# Editing an antibody against a secondary thiamine-phosphate synthase enzyme

The surface this antibody covers is made mostly of loops, where exposed leucines and a proline lie among acidic and basic side chains. It belongs to a bacterial secondary thiamine-phosphate synthase enzyme, and the binder is an Fv, a pair of heavy and light variable domains. All structures and outcomes here come from computation, not from experiment.

Target sequence: MQILEIRTTQREELKDITHLISQEIKKQNWQDGILTIFSPHTTGGITINEGADPSVAQDIIKTLKRVIPLNWDYSHLEGNSDAHIKTSLIGSSEQVIVSNGKIMLGTWQKIFFAEFDGPRNRKVWLQFIKN

Starting design: VH: EVQLVESGGGLVQPGGSLRLSCAASGFTFISYDMNWVRQAPGKGLEWVSWILRYLNKTYYADSVKGRFTISRDNAKNSLSLQMNSLRDEDTAVYYCARLRHEDDEYGMDVWGQGTTVTVSS VL: DIQMTQSPSSVSASVGDRVTITCRASQGIGLLLAWYQQKPGKAPKFLIYAASNLASGVPSRFSGSGSGTDFTLTISSLQPEDFATYYCLQLGKGPLTFGGGTKVEIK

This is the structural model for those sequences.
Amino acid sequence: MQILEIRTTQREELKDITHLISQEIKKQNWQDGILTIFSPHTTGGITINEGADPSVAQDIIKTLKRVIPLNWDYSHLEGNSDAHIKTSLIGSSEQVIVSNGKIMLGTWQKIFFAEFDGPRNRKVWLQFIKN
Amino acid sequence: EVQLVESGGGLVQPGGSLRLSCAASGFTFISYDMNWVRQAPGKGLEWVSWILRYLNKTYYADSVKGRFTISRDNAKNSLSLQMNSLRDEDTAVYYCARLRHEDDEYGMDVWGQGTTVTVSS
Amino acid sequence: DIQMTQSPSSVSASVGDRVTITCRASQGIGLLLAWYQQKPGKAPKFLIYAASNLASGVPSRFSGSGSGTDFTLTISSLQPEDFATYYCLQLGKGPLTFGGGTKVEIK
Repeated sequence: MQILEIRTTQREELKDITHLISQEIKKQNWQDGILTIFSPHTTGGITINEGADPSVAQDIIKTLKRVIPLNWDYSHLEGNSDAHIKTSLIGSSEQVIVSNGKIMLGTWQKIFFAEFDGPRNRKVWLQFIKN
Repeated sequence: EVQLVESGGGLVQPGGSLRLSCAASGFTFISYDMNWVRQAPGKGLEWVSWILRYLNKTYYADSVKGRFTISRDNAKNSLSLQMNSLRDEDTAVYYCARLRHEDDEYGMDVWGQGTTVTVSS
Repeated sequence: DIQMTQSPSSVSASVGDRVTITCRASQGIGLLLAWYQQKPGKAPKFLIYAASNLASGVPSRFSGSGSGTDFTLTISSLQPEDFATYYCLQLGKGPLTFGGGTKVEIK
């Protein structure tokens, strides 16, 4: 298992981590298999969506803020129930296909760490299962 | 290096007021909840107040509600405790403490060295 | 409010002894319990989070266990630097409450 260290700068953001994952695939010489990308956090998740137009990520964050507001009748003492709910909806992991040392993504796809309770230093766990 | 430094303690008469400050450095202050904890001479630890990083939401021990006000200045990386209507039982060393996130090492992990408040005639 | 009953209030022990300290919560708090060490004239030091996990830099002779209402801190082989007062803290329900403390002193 490999661990990426990332830093988020906003309370809520989709941080493109595709390049960091590609660097790790090259470093570890992972050629062909399945890569699991896991967020070990309860307030940050993993999602694959469009990275070519930044407005898509902006619309995702803006819409989640509206639908699951920070300020509502929650019971959690830490006051971040919205972040926990958003993480549950986005999910904590993704799988990607690695072929000939490359991440197999559609033309517009990027791999994001979805931060809902930042700014923070975060970890992303990578587990490769070779063919 | 992560540090918290309290200041503003001193001698005050019953019914008086005092403002404590806590200067934070070495970490992203806006990302953390902050607490005040006090310890009377020869006694145990007593939680006093908690300020969330969001929504200006605050919590107080029953013994200080209505008399103490916790606040934070994120631009200056500082925490404050305004103490009014002080009583003899408020005599203590006052610590500021950083609270970690629940999905991390949940607890007050960094403490200052404390500032002493003495309420005496 | 959740009351934290900590026992014993003090214990006399020798270097190398196994020391056991307990905290009991008046209501269930799940795993939301921390342990602290405090030496005279010093700020508390973070030992254990989530009932059983060692904080960074804490020696492995310390261990925590329990859930719900009953919690235990154990020092497997007491060292000279472990003579201190120990406190539990519940973070399960506001207001936050500390146990009354356990002073570990040299025999």

Numbering runs sequentially along each chain, not by an antibody scheme. Binder residues are marked heavy or light, and unmarked residues belong to the target. Each round edits the parent, the best design so far.

## Round 1: heavy S31N, Y54L and H101R

Is the combination of heavy S31N, Y54L and H101R deleterious to binding? No; it is predicted to be highly advantageous, and the variant becomes the parent.

In CDR-H3, heavy H101 only rests against R120. Arginine keeps that contact and, despite the like charge, adds a salt bridge to D117 and backbone hydrogen bonds with D117 and R120. In CDR-H2, heavy Y54L gives up hydrogen bonds to R11 and D117, keeps its packing against R11 and L70, and reaches N80. In CDR-H1, heavy S31N trades a hydrogen bond to the P119 backbone for packing on that proline.

Nearby, heavy D33 escapes the like charge of E78, while heavy R53 loses its salt bridge there. The new arginine's bonds plausibly help, but no edit can be credited alone.

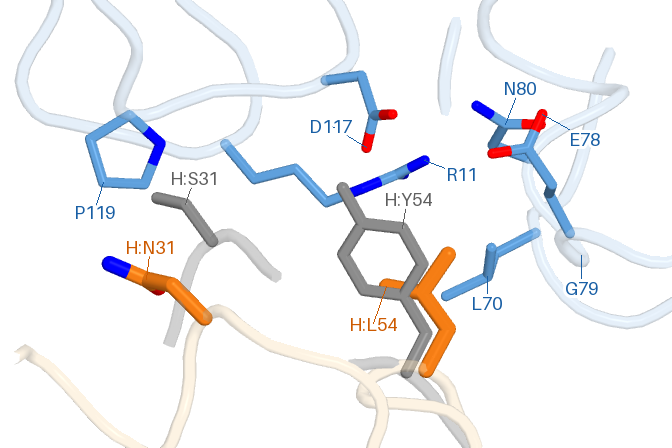
Heavy Y54L and S31N near R11, L70, N80, D117 and P119, with old side chains gray, new ones orange and target residues blue. Dashes in these pictures mark polar contacts in a single prediction; the discussion ignores those that don't recur across predictions.

## Round 2: heavy L54Q, L55I and M108N

Would you expect heavy L54Q, L55I and M108N to destabilise the complex? Yes, it is likely to be greatly destabilised, so the parent stays.

The parent's heavy L54 and L55 together cover R11, L70, N71 and N80, while heavy M108 in CDR-H3 has no lasting target contact. The variant cannot be placed reliably, so its contacts are unknown. Poorer packing or a disturbed CDR-H3 could be responsible.

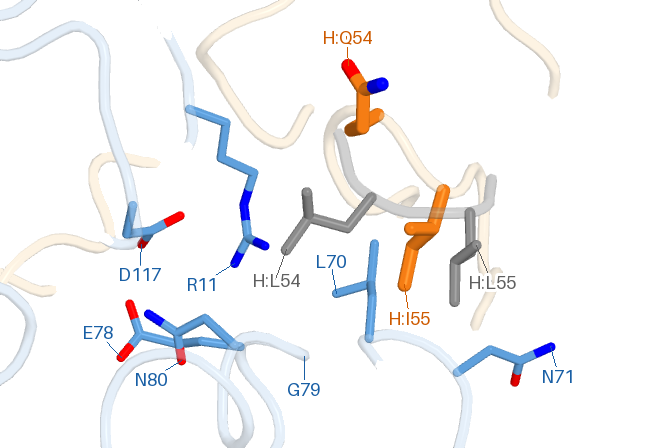
Heavy L54Q and L55I, overlaid on the parent's pose, beside R11, L70, N71 and N80.

## Round 3: heavy D103M

Should you expect heavy D103M to leave binding intact, or change it? Expect a change for the worse; the edit is dropped.

This CDR-H3 aspartate only grazes R120, whereas methionine lies against H41 and K123. The added packing may not repay the loss of a negative charge near basic target residues.

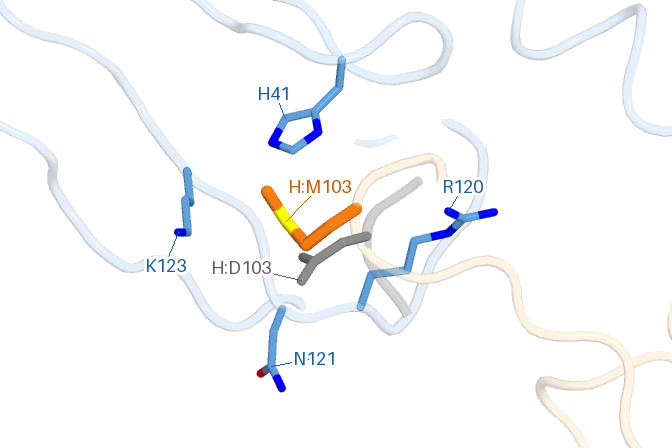
Heavy D103M with H41, R120, N121 and K123.

## Round 4: heavy L55G

Does the heavy L55G variant enhance binding? No, it sharply reduces predicted binding, and the parent stands.

Leucine sits against L70 and N71, and with glycine no dependable binding arrangement emerges. Removing the side chain probably costs hydrophobic contact and may also loosen CDR-H2.

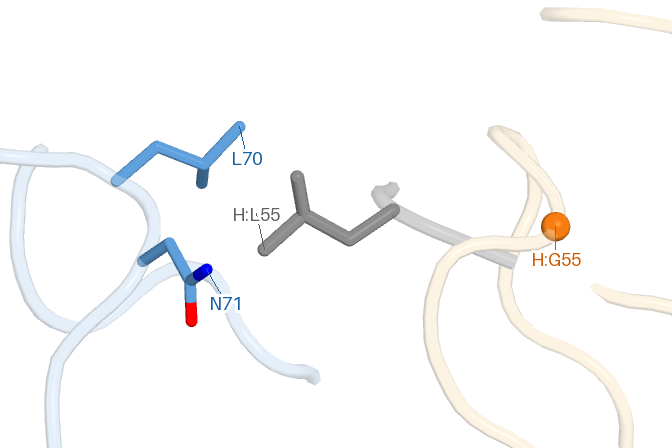
Heavy L55G, overlaid on the parent's pose, beside L70 and N71.

## Round 5: heavy R100G

Is heavy R100G deleterious to binding? No; it is computed to be advantageous and is carried forward.

Neither residue makes steady contact with the target, so contacts do not explain the gain. Glycine might let CDR-H3 settle more easily, or help by removing a positive charge beside heavy R101.

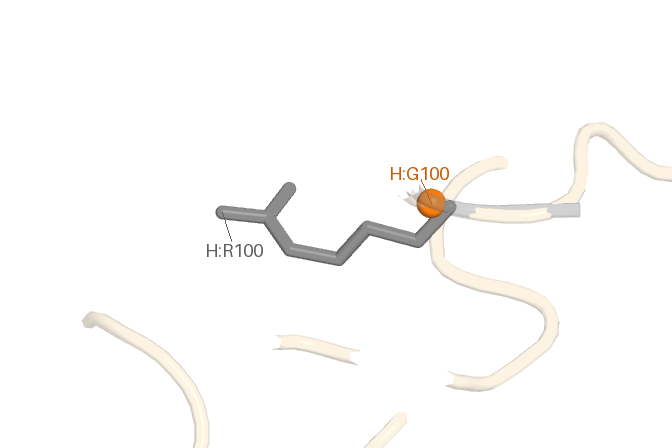
Heavy R100G, with no target residue near enough to draw.

## Round 6: light K93W

Would you expect light K93W to destabilise the complex? No, predicted stability stays about the same, and the parent keeps its lysine.

Both side chains merely brush L77 from CDR-L3. A large aromatic ring seems to add little at the rim of the interface, where it finds little to cover.

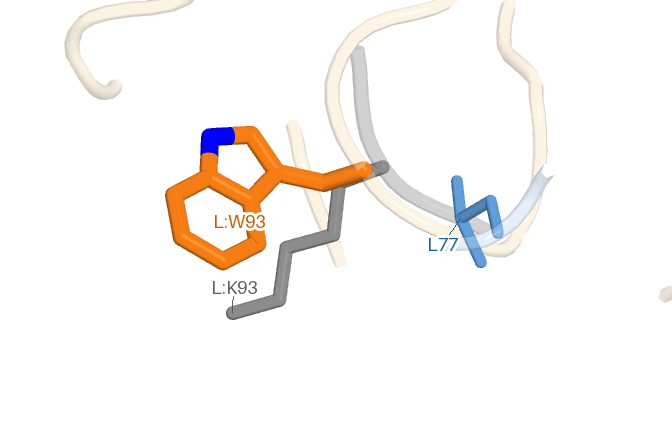
Light K93W beside L77.

## Round 7: heavy L54N

Should you expect heavy L54N to leave binding intact, or change it? The prediction is a large change for the worse, so leucine stays.

Asparagine still touches L70 and gains a hydrogen bond to D117, but loses the leucine's packing against R11 and N80. This single edit suggests that nonpolar bulk is worth more here than a polar bond, which must compete with water.

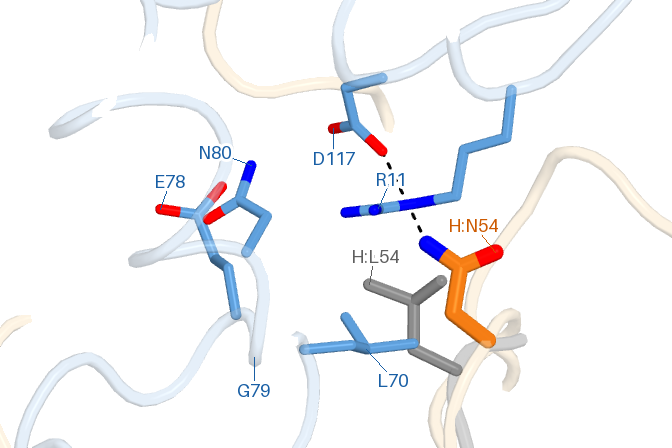
Heavy L54N among R11, L70, N80 and D117.

## Round 8: heavy N31D, L54N and Y59V

Does the variant with heavy N31D, L54N and Y59V enhance binding? No, modelled binding falls steeply, and the parent is unchanged.

Heavy N31D exchanges P119 packing for a salt bridge to R7 and contact with R120. Heavy L54N replaces its packing with a hydrogen bond to the G118 backbone. Heavy Y59V, in CDR-H2, loses both its packing against L77 and its hydrogen bond to that residue's backbone. Since heavy L54N is already costly alone, the effects of the other edits remain uncertain.

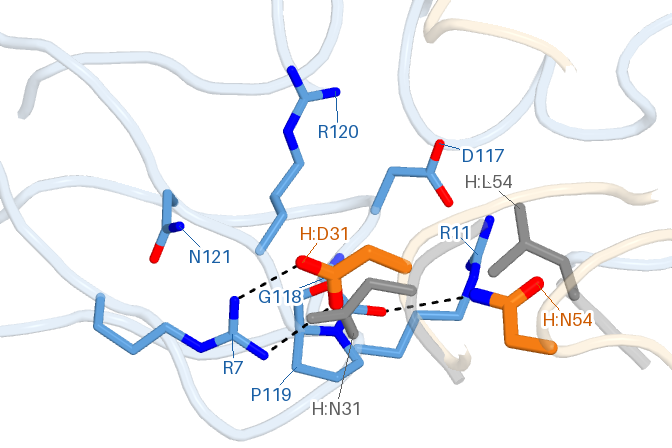
Heavy L54N and N31D, with the parent overlaid on the variant's pose, near R7, R11, G118, P119 and R120.

## Round 9: heavy Y59F and R101K, light K93F

Are heavy Y59F, heavy R101K and light K93F together deleterious to binding? Yes, they are predicted to be severely deleterious, and none is kept.

Lacking the hydroxyl, heavy F59 cannot bond to the L77 backbone and hardly meets that residue. Heavy K101 keeps the backbone bond to R120 and the nearby like charge, but loses the arginine's bonds to D117 and P119 and its packing on R120. Light F93, like lysine, only skims L77. The conservative-looking heavy edits are the likelier causes, though neither is tested alone.

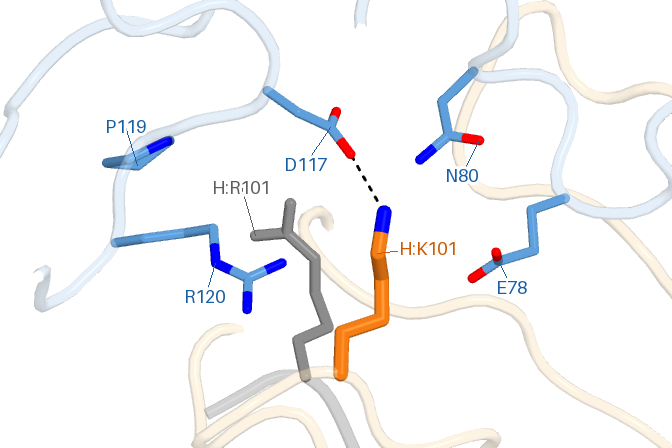
Heavy R101K with E78, N80, D117, P119 and R120.

## Round 10: heavy D33N and E105P

Would you expect heavy D33N and E105P to destabilise the complex? Yes, it is predicted to be less stable, so the parent remains.

Neither original residue holds the target steadily. Heavy N33 in CDR-H1 gains a hydrogen bond to E78, while heavy P105 in CDR-H3 stays out of contact. Elsewhere, heavy D103 gains a salt bridge to R122, but heavy Y59 lets go of L77. That loss may outweigh the new bonds, perhaps because proline reshapes its loop and shifts the fit.

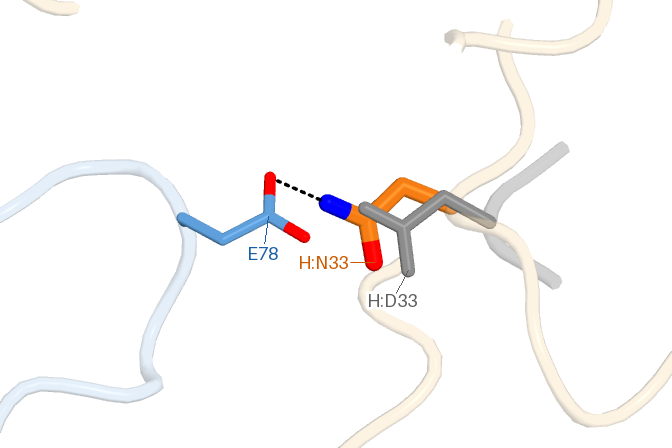
Heavy D33N beside E78.

## Round 11: heavy E102R

Should you expect heavy E102R to leave binding intact, or change it? Expect it to become much worse; the edit is discarded.

In the parent, this CDR-H3 glutamate pairs with R7, rests on N121 and bonds to its backbone. Arginine turns to E78 instead, making a salt bridge, a backbone hydrogen bond and packing contact. Salt bridges are apparently not interchangeable, and the link to R7 and N121 may seat the loop better.

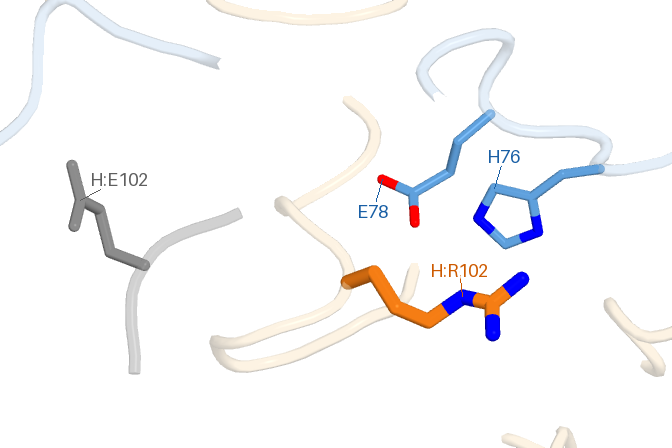
Heavy E102R, with the parent overlaid on the variant's pose, near H76 and E78.

## Round 12: heavy I30S and light I29V

Does the variant with heavy I30S and light I29V enhance binding? Yes, it enhances predicted binding and becomes the parent.

These CDR-H1 and CDR-L1 positions make no persistent target contact before or after. However, the neighbouring heavy N31 gains a hydrogen bond to the P119 backbone. A small adjustment of CDR-H1 could explain the gain, but the two edits cannot be separated.

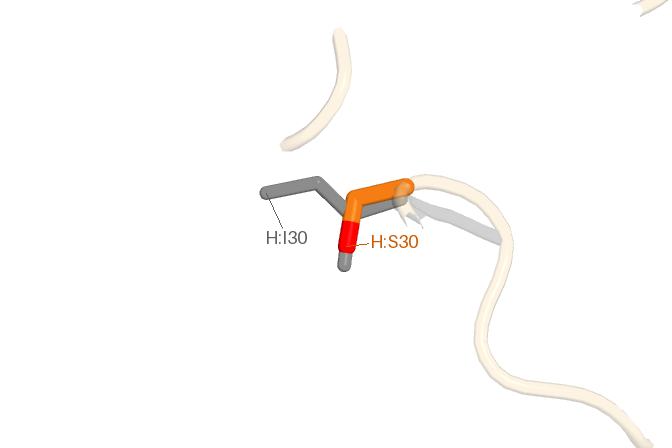
Heavy I30S, with no target residue within drawing range.

## Round 13: heavy R101E

Is heavy R101E deleterious to binding? Yes, it is computed to be strongly deleterious, and arginine is retained.

Glutamate turns the like-charge pairing with R120 into a salt bridge, but forfeits the bonds to D117 and the backbone bond with R120. Heavy E102 also leaves R7 and N121, ending up bonded to H76 and near the like charge of E78. Holding D117 appears to matter more than complementing R120.

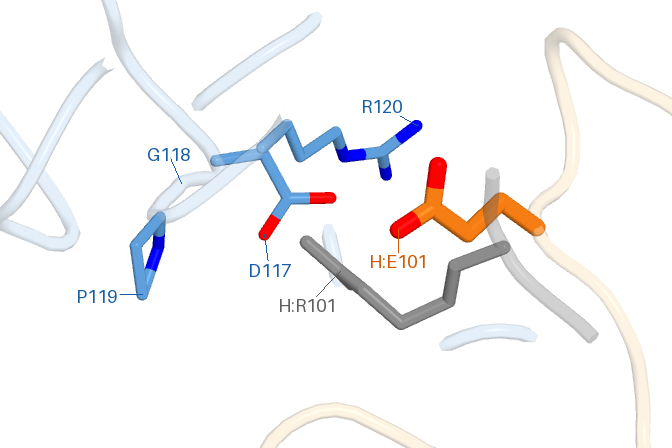
Heavy R101E with D117, G118, P119 and R120.

## Round 14: heavy R53K, L54V and R101L

Would you expect heavy R53K, L54V and R101L to destabilise the complex? Yes, a large loss of stability is predicted, and the parent is kept.

In the parent, heavy R53 and R101 form salt bridges with D117, and heavy L54 nestles against R11, L70 and N80. The variant has no trustworthy placement. Leucine cannot pair with aspartate, and lysine and valine are shorter than the residues they replace, so any of the edits could contribute.

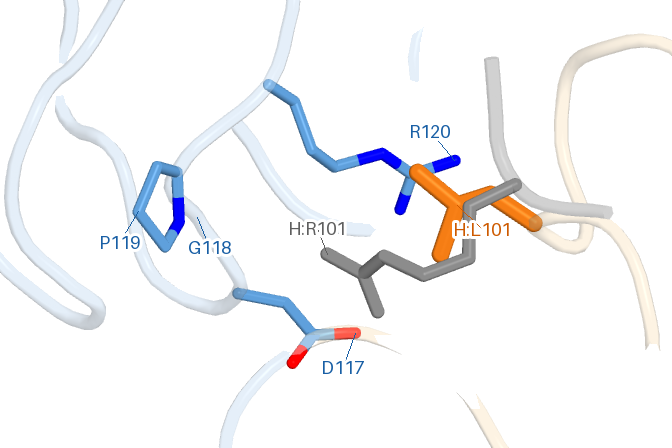
Heavy R101L, overlaid on the parent's pose, beside D117, G118, P119 and R120.

## What this target wants from a binder

The best design comes from round 12 and is predicted to bind far better than the start, with a confidently modelled interface. It carries heavy I30S, S31N, Y54L, R100G and H101R, plus light I29V.

Final design: VH: EVQLVESGGGLVQPGGSLRLSCAASGFTFSNYDMNWVRQAPGKGLEWVSWILRLLNKTYYADSVKGRFTISRDNAKNSLSLQMNSLRDEDTAVYYCARLGREDDEYGMDVWGQGTTVTVSS VL: DIQMTQSPSSVSASVGDRVTITCRASQGVGLLLAWYQQKPGKAPKFLIYAASNLASGVPSRFSGSGSGTDFTLTISSLQPEDFATYYCLQLGKGPLTFGGGTKVEIK

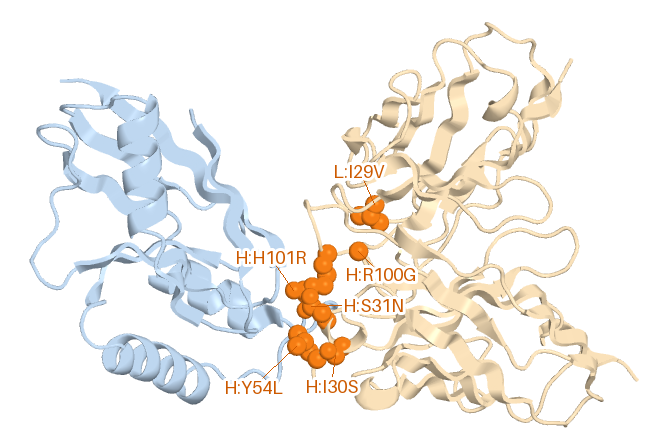
The whole final complex, with the target pale blue, the binder pale orange and side chains that differ from the start as orange spheres.

The predictions favor an interface carried by the heavy chain. In CDR-H2, they favor leucines at heavy 54 and 55 over the patch around L70. Heavy Y59 holds L77 with its ring and hydroxyl, and heavy R53 pairs with D117, though both are edited only in combinations. Heavy W50 covers L77, and heavy L52 and Y106 cover E78, all untested, while heavy N31 meets P119.

In CDR-H3, the predictions favor arginine at heavy 101 for D117, glutamate at heavy 102 for R7 and N121, aspartate over methionine at heavy 103, and glycine over arginine at heavy 100. They argue against replacing heavy L54 with a small polar residue, removing the heavy L55 side chain, or reversing the charge at heavy 101 or 102, even when a new salt bridge results.